Q: The target is the anti-sigma factor antagonist from Oleidesulfovibrio.

Target sequence (residues unprefixed): MTVWQSSISDNGALILEGEIDYSVAAQVRTALHRHIESSGGAVVLDMEKVSYIDSTGLALLIELRRKLQEQSREIRISAASVRVRQLFELTQIAPIFGLRKDRAD

Starting antibody Fv (heavy chain H: and light chain L:, each numbered sequentially): VH: QVHLQQSGAELLRPGTSVKMSCKASGYTFESYFMGWTKQRPGHGLEWIGDIRLDYDYINYNEKFKGKATLTADKSSSTAYMQFSSLTSEDSAIYYCARFGFSLLAENQRDYWGQGTSVTVSS VL: DIILTQDELSNPVTSGESVSISCRSSKSLQISELVTLLNWFLQRPGQSPQLLIYLASNRASGVSDRFSGSGSGTDFTLEISRVKAEDVGVYYCQQADIFRRTFGGGTKLEIK

A: All structures and outcomes here are computed predictions, with no experimental check.

Q: Should I prioritize H:Y55F+H:F101L when choosing which binders to make?

A: No, predicted binding falls sharply. In the starting design, H:Y55 in CDR-H2 rests against Q86, E89 and L90 and hydrogen-bonds to E89, while H:F101 in CDR-H3 lies against T91 and makes a backbone hydrogen bond to Q92. The edits remove a hydroxyl and an aromatic ring, respectively. The variant has no reliable placement, and either could be responsible.

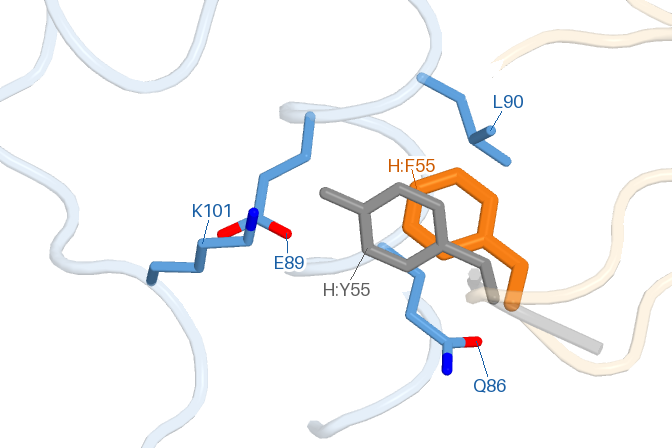
H:Y55F overlaid on the earlier pose near Q86, E89 and L90, with the old side chain gray, the new one orange and target residues blue. In every panel, a dashed line is a polar contact in that particular model; the description keeps to bonds found in a majority of the models.

Q: Briefly: H:S102G+L:S32P and binding?

A: They are predicted to impair it severely. H:S102 touches Q92, and L:S32 in CDR-L1 touches A59 and E63. Glycine loosens a backbone and proline constrains it, so either loop might change shape, but no dependable pose emerges to show this.

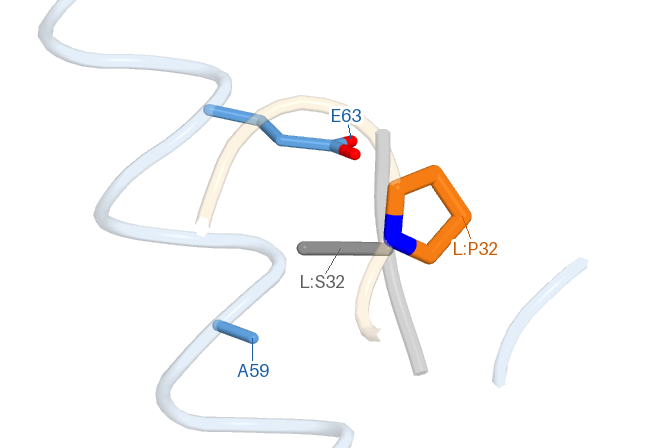
L:S32P overlaid on the earlier pose beside A59 and E63.

Q: What's the effect of L:L34D+L:R100S on binding?

A: Positive, as modelled, and this becomes the current lead. L:L34 lay against E63 and R66; the aspartate keeps the R66 contact and forms a salt bridge with it. Neighboring L:E33 gains bridges to R66 and K67. Acidic side chains plausibly suit this basic stretch of helix. Position L:100 has no lasting target contact either way, though an indirect contribution is possible.

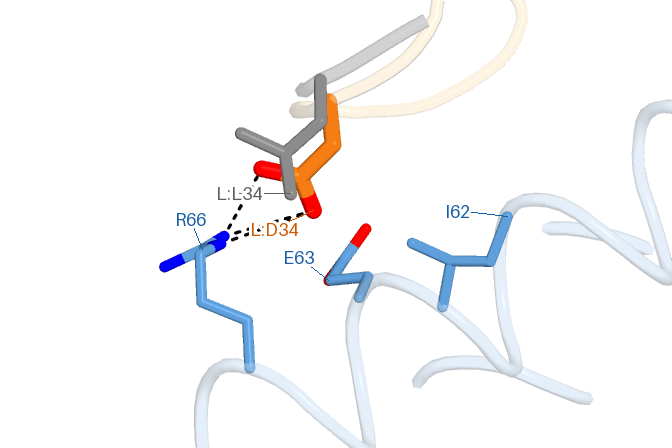
L:L34D beside I62, E63 and R66.

Q: Should I prioritize H:D54G+H:S102N?

A: No, expected binding drops far below the current lead, with no trustworthy pose. In the lead, H:D54 only grazes R103 and H:S102 only grazes T91. Such faint contacts don't explain the loss.

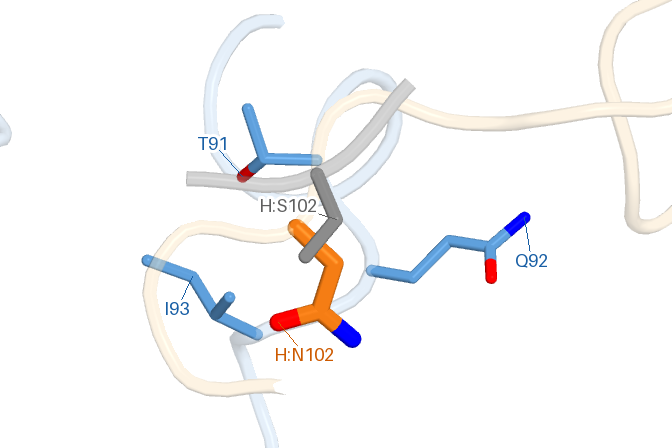
H:S102N near T91, Q92 and I93.

Q: Briefly: H:Y55L+L:L37I and binding?

A: The prediction is a large impairment, and the binder's position is uncertain. Leucine cannot make the hydrogen bond from H:Y55 to E89 and may fit differently against Q86 and L90. L:L37 hardly reaches S55, but isoleucine branches closer to the backbone and could disturb CDR-L1. The two effects can't be separated.

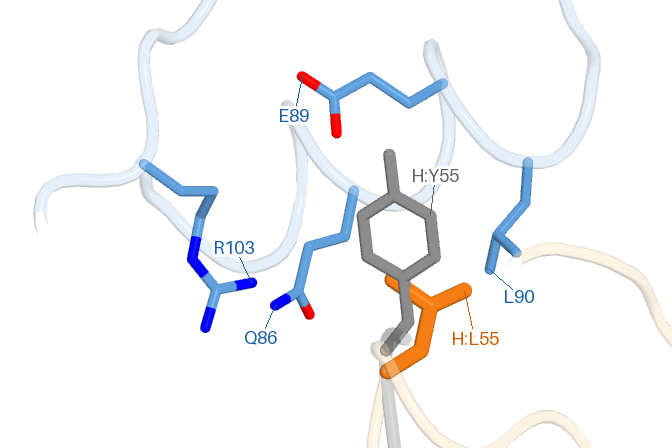
H:Y55L overlaid on the earlier pose near Q86, E89 and L90.

Q: What's the effect of H:S102H+L:E33D?

A: Negative, by prediction. The histidine replaces a faint T91 contact with packing and a hydrogen bond to Q92. But where L:E33 bridged to R29, R66 and K67, aspartate keeps only R29 and still sits near the like-charged E63. Being one carbon shorter probably costs it reach, which may outweigh the histidine's gain.

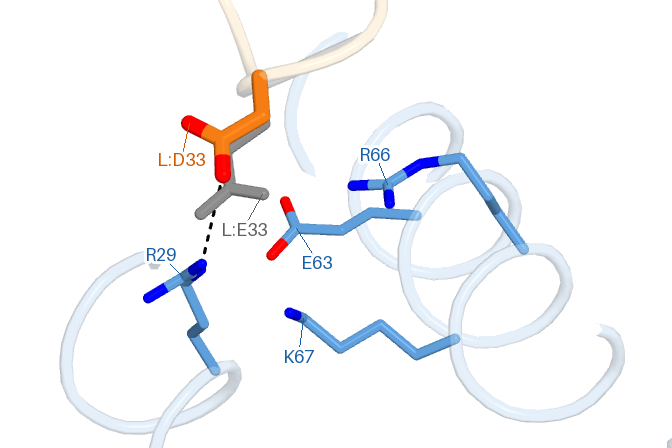
L:E33D among R29, E63, R66 and K67.

Q: Does H:L104K+L:I31F+L:L37P deserve priority?

A: No, modelled binding falls steeply, and no convincing pose is found. H:L104 sits on I62 and I93, a hydrophobic patch where lysine's charge would likely be costly. Phenylalanine could crowd the place L:I31 occupies against S55, T56 and A59, and proline could distort the loop at L:L37. Any of these might contribute.

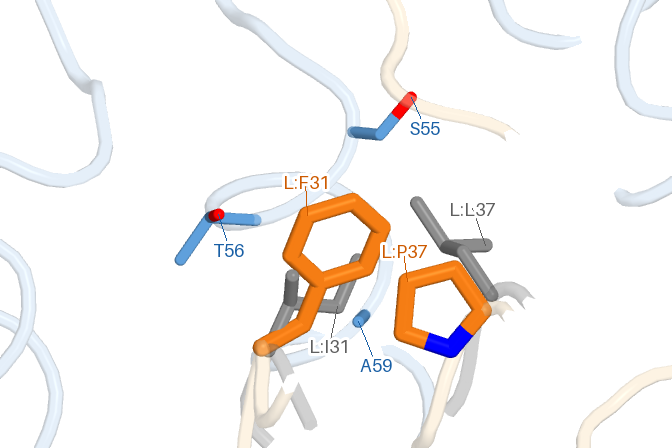
L:I31F+L:L37P overlaid on the earlier pose near S55, T56 and A59.

Q: Briefly: H:Y55W+L:S32N and binding?

A: They impair it greatly in the prediction. Both enlarge a contacting side chain: H:Y55 lies along Q86, E89 and L90, and L:S32 against A59. Crowding is conceivable at either site, but without a credible pose that remains a guess.

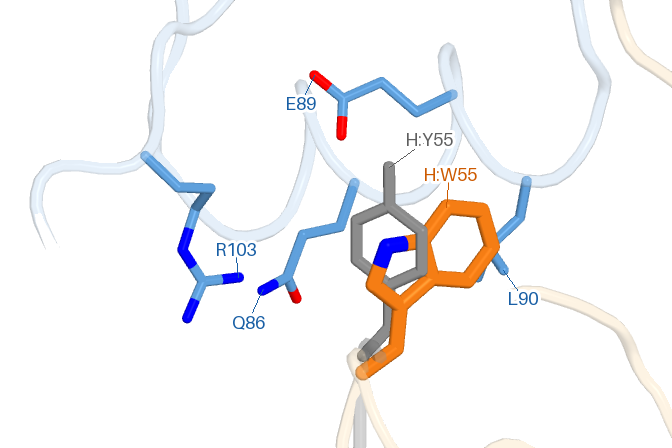
H:Y55W overlaid on the earlier pose near Q86, E89 and L90.

Q: What does H:M34I+L:I31L do to binding?

A: The computed effect is positive, and both edits join the current lead. Leucine at L:31 touches S55, T56 and A59 just as isoleucine did, while L:S32 gains a hydrogen bond to the backbone of A59. The altered branching may let the loop settle better. Position H:34, in CDR-H1, makes no consistent target contact before or after, so its share is unknown.

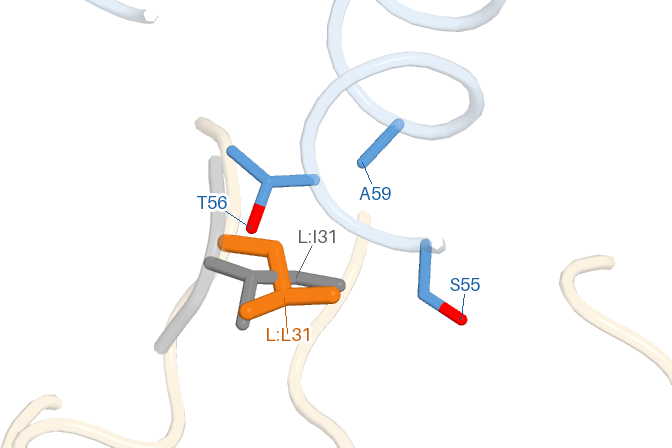
L:I31L against S55, T56 and A59.

Q: Should I prioritize L:D34E+L:F99N?

A: No, predicted binding is much weaker. The binder adopts a different pose, with the longer glutamate still touching R66 but bridging to R65 instead. In CDR-L3, L:F99 lay against the target's D54 and L87, whereas asparagine holds no stable contact. Losing that ring may remove an anchor, though the glutamate could also drive the move.

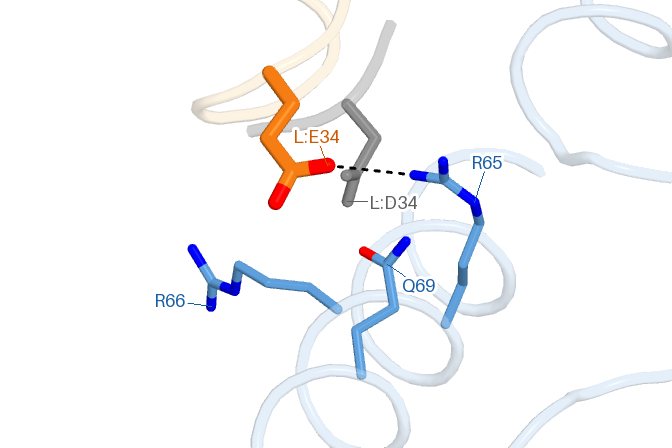
L:D34E near R65, R66 and Q69, with the old binder overlaid on the new pose.

Q: Briefly: H:R52D+H:F101A and binding?

A: Expect a severe impairment; no pose is well supported. H:R52 leans on L90, and aspartate both shortens it and reverses its charge. Alanine strips away the ring of H:F101, which lies against T91. Both plausibly leave this end of the helix less covered.

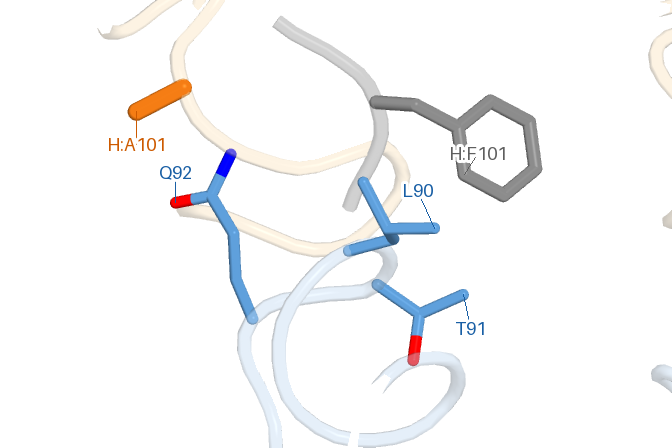
H:F101A overlaid on the earlier pose near L90, T91 and Q92.

Q: How does H:R52L+L:E33K affect binding?

A: Negatively, and the predicted drop is large. L:E33 forms salt bridges with R66 and K67, which would likely repel a lysine, even with E63 nearby. Leucine also alters the contact between H:R52 and L90. The placement is unreliable, so charge reversal is only a suspect.

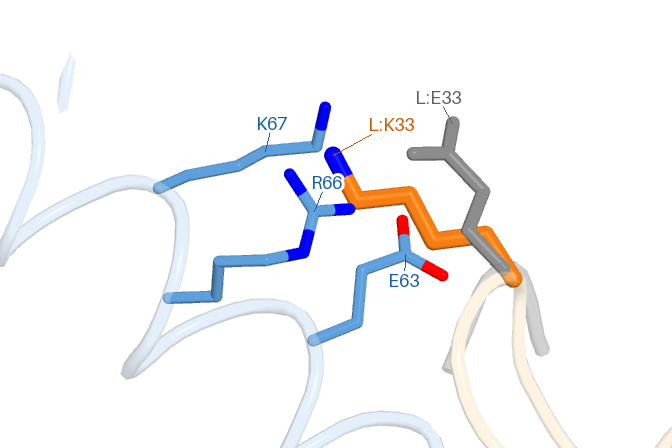
L:E33K overlaid on the earlier pose near E63, R66 and K67.

Q: Should H:Y57H+H:G100Q be a priority?

A: Yes, predicted binding rises, making this the current lead. H:G100 scarcely reached Q92, and glutamine supplies a side chain that packs against it. Meanwhile, histidine only brushes L90, where H:Y57 had packed. L:E33 also loses its backbone hydrogen bond to E63, and L:F99 its contact with the target's D54. The Q92 contact may compensate, but neither edit appears alone.

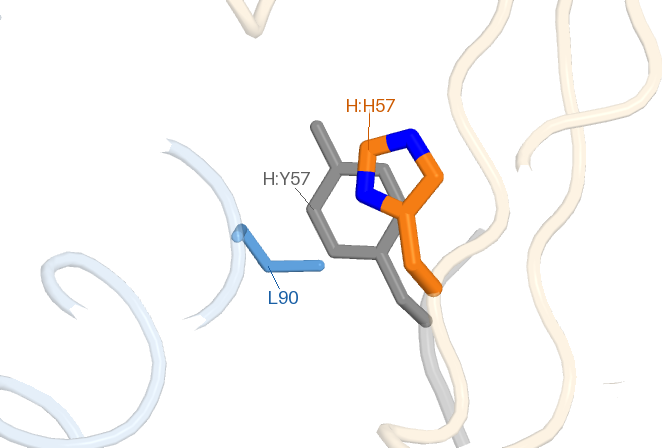
H:Y57H beside L90.

Q: Briefly: L:L37Y+L:I98P+L:F99N and binding?

A: They impair it heavily, as modelled. Tyrosine makes fuller contact with S55, and L:E33 and H:L103 pick up contacts. However, proline gives up the packing of L:I98 on T91, and asparagine that of L:F99 on L87. H:S102 also leaves Q92, and H:L103 loses its backbone-to-backbone hydrogen bond with T91. The two hydrophobic CDR-L3 residues may help hold CDR-H3 in place.

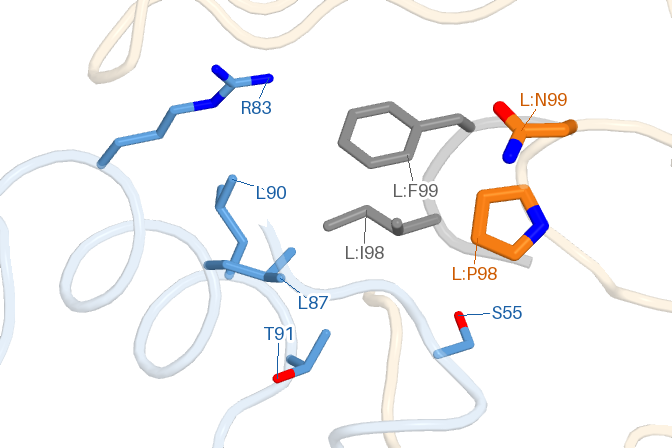
L:I98P+L:F99N near S55, L87, L90 and T91.

Q: What's the effect of H:Y55P+H:L104I+L:L31R?

A: Positive in the prediction, so all three enter the current lead. Proline keeps the contacts with Q86, E89 and L90; the tyrosine it replaces was no longer hydrogen-bonding to E89. Isoleucine likewise preserves packing on I62, I93 and I96. Arginine gives up A59 but still touches S55 and T56, and adds a hydrogen bond to S55.

Elsewhere, H:H57 gains packing on L90, L:E33 on E63 and L:I98 on S55, while H:F101 loses its backbone hydrogen bond to Q92. The gain can't be assigned to one edit, but position H:55 evidently can do without an aromatic ring in this setting.

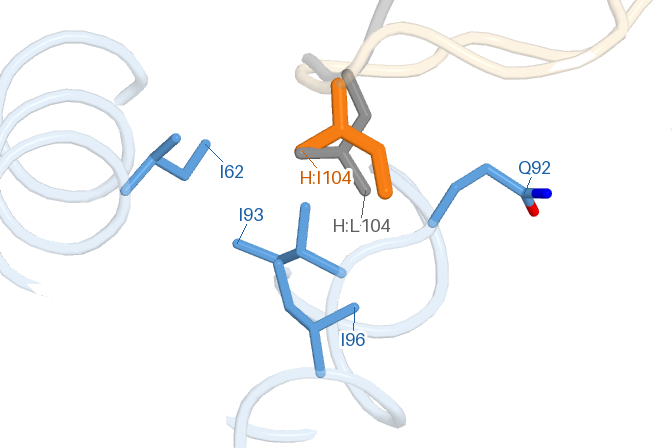
H:L104I against I62, I93 and I96.

Q: Should I prioritize H:Q100I+H:S102D?

A: No, computed binding falls a long way. Isoleucine still touches Q92, as glutamine did, but aspartate loses the serine's Q92 contact and merely skims T91. The backbone bond between H:L103 and T91 disappears too, suggesting that CDR-H3 no longer sits as closely.

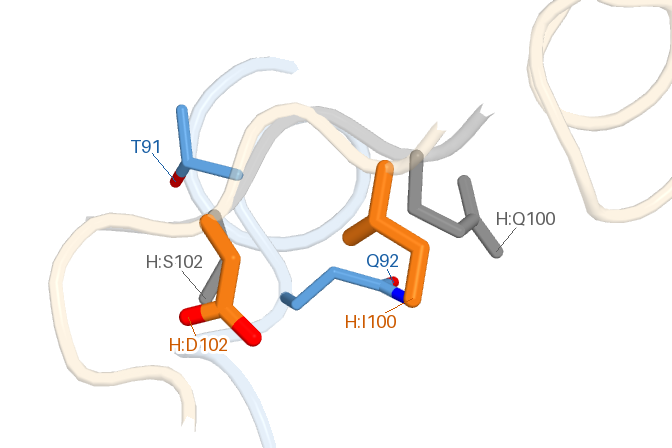
H:Q100I+H:S102D near T91 and Q92.

Q: Briefly: H:R52F+H:F101L+H:S102H and binding?

A: They are expected to impair it greatly. Phenylalanine retains the arginine's L90 contact, but leucine only grazes L90 and T91, where H:F101 packed on T91, and histidine loses Q92. The pose shifts, H:P55 leaves E89 and L90, and the backbone bond from H:L103 to T91 breaks. The heavy chain appears to slip off this end of the helix.

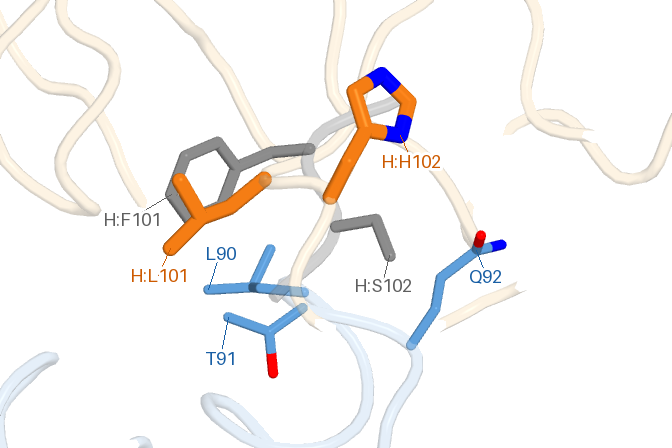
H:F101L+H:S102H near L90, T91 and Q92.

Q: Which design is best overall?

A: The current lead, carrying H:M34I+H:Y55P+H:Y57H+H:G100Q+H:L104I+L:I31R+L:L34D+L:R100S. It is predicted to bind far better than the start, with a confidently modelled interface.

Its sequence is: VH: QVHLQQSGAELLRPGTSVKMSCKASGYTFESYFIGWTKQRPGHGLEWIGDIRLDPDHINYNEKFKGKATLTADKSSSTAYMQFSSLTSEDSAIYYCARFQFSLIAENQRDYWGQGTSVTVSS VL: DIILTQDELSNPVTSGESVSISCRSSKSLQRSEDVTLLNWFLQRPGQSPQLLIYLASNRASGVSDRFSGSGSGTDFTLEISRVKAEDVGVYYCQQADIFSRTFGGGTKLEIK

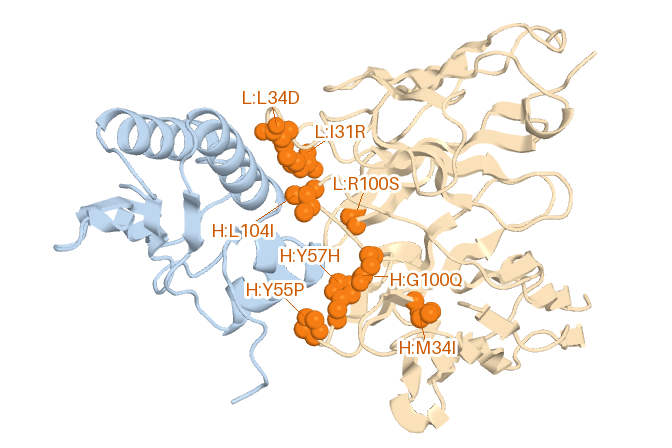
The whole final complex, with the target pale blue, the binder pale orange and side chains that differ from the start as orange spheres.

Q: What does this target want from a binder?

A: The predictions favor hydrophobic packing flanked by matched charges. H:L103 and H:I104 cover L58, I62, T91, I93 and I96, and H:L103 also bonds backbone to backbone with T91. H:F101, L:I98 and L:F99 supply bulky nonpolar side chains around L87 and T91, while H:F33, H:R52, H:P55 and H:H57 surround L90. Glutamine at H:100 and a small serine at H:102 meet Q92.

Among the polar contacts, the predictions favor a long acid at L:33 for R29, R66 and K67, and a short one at L:34 for R66. H:D54 pairs with K101, L:R31 and L:D97 hydrogen-bond to S55, and L:S32 bonds to the backbone of A59.

They disfavor designs that put charge at H:104, shorten or reverse the acid at L:33, remove the rings of H:F101 or L:F99, or replace H:R52, H:S102 or L:L37. Since every edit comes with others, these cautions rest on combinations rather than on any single substitution.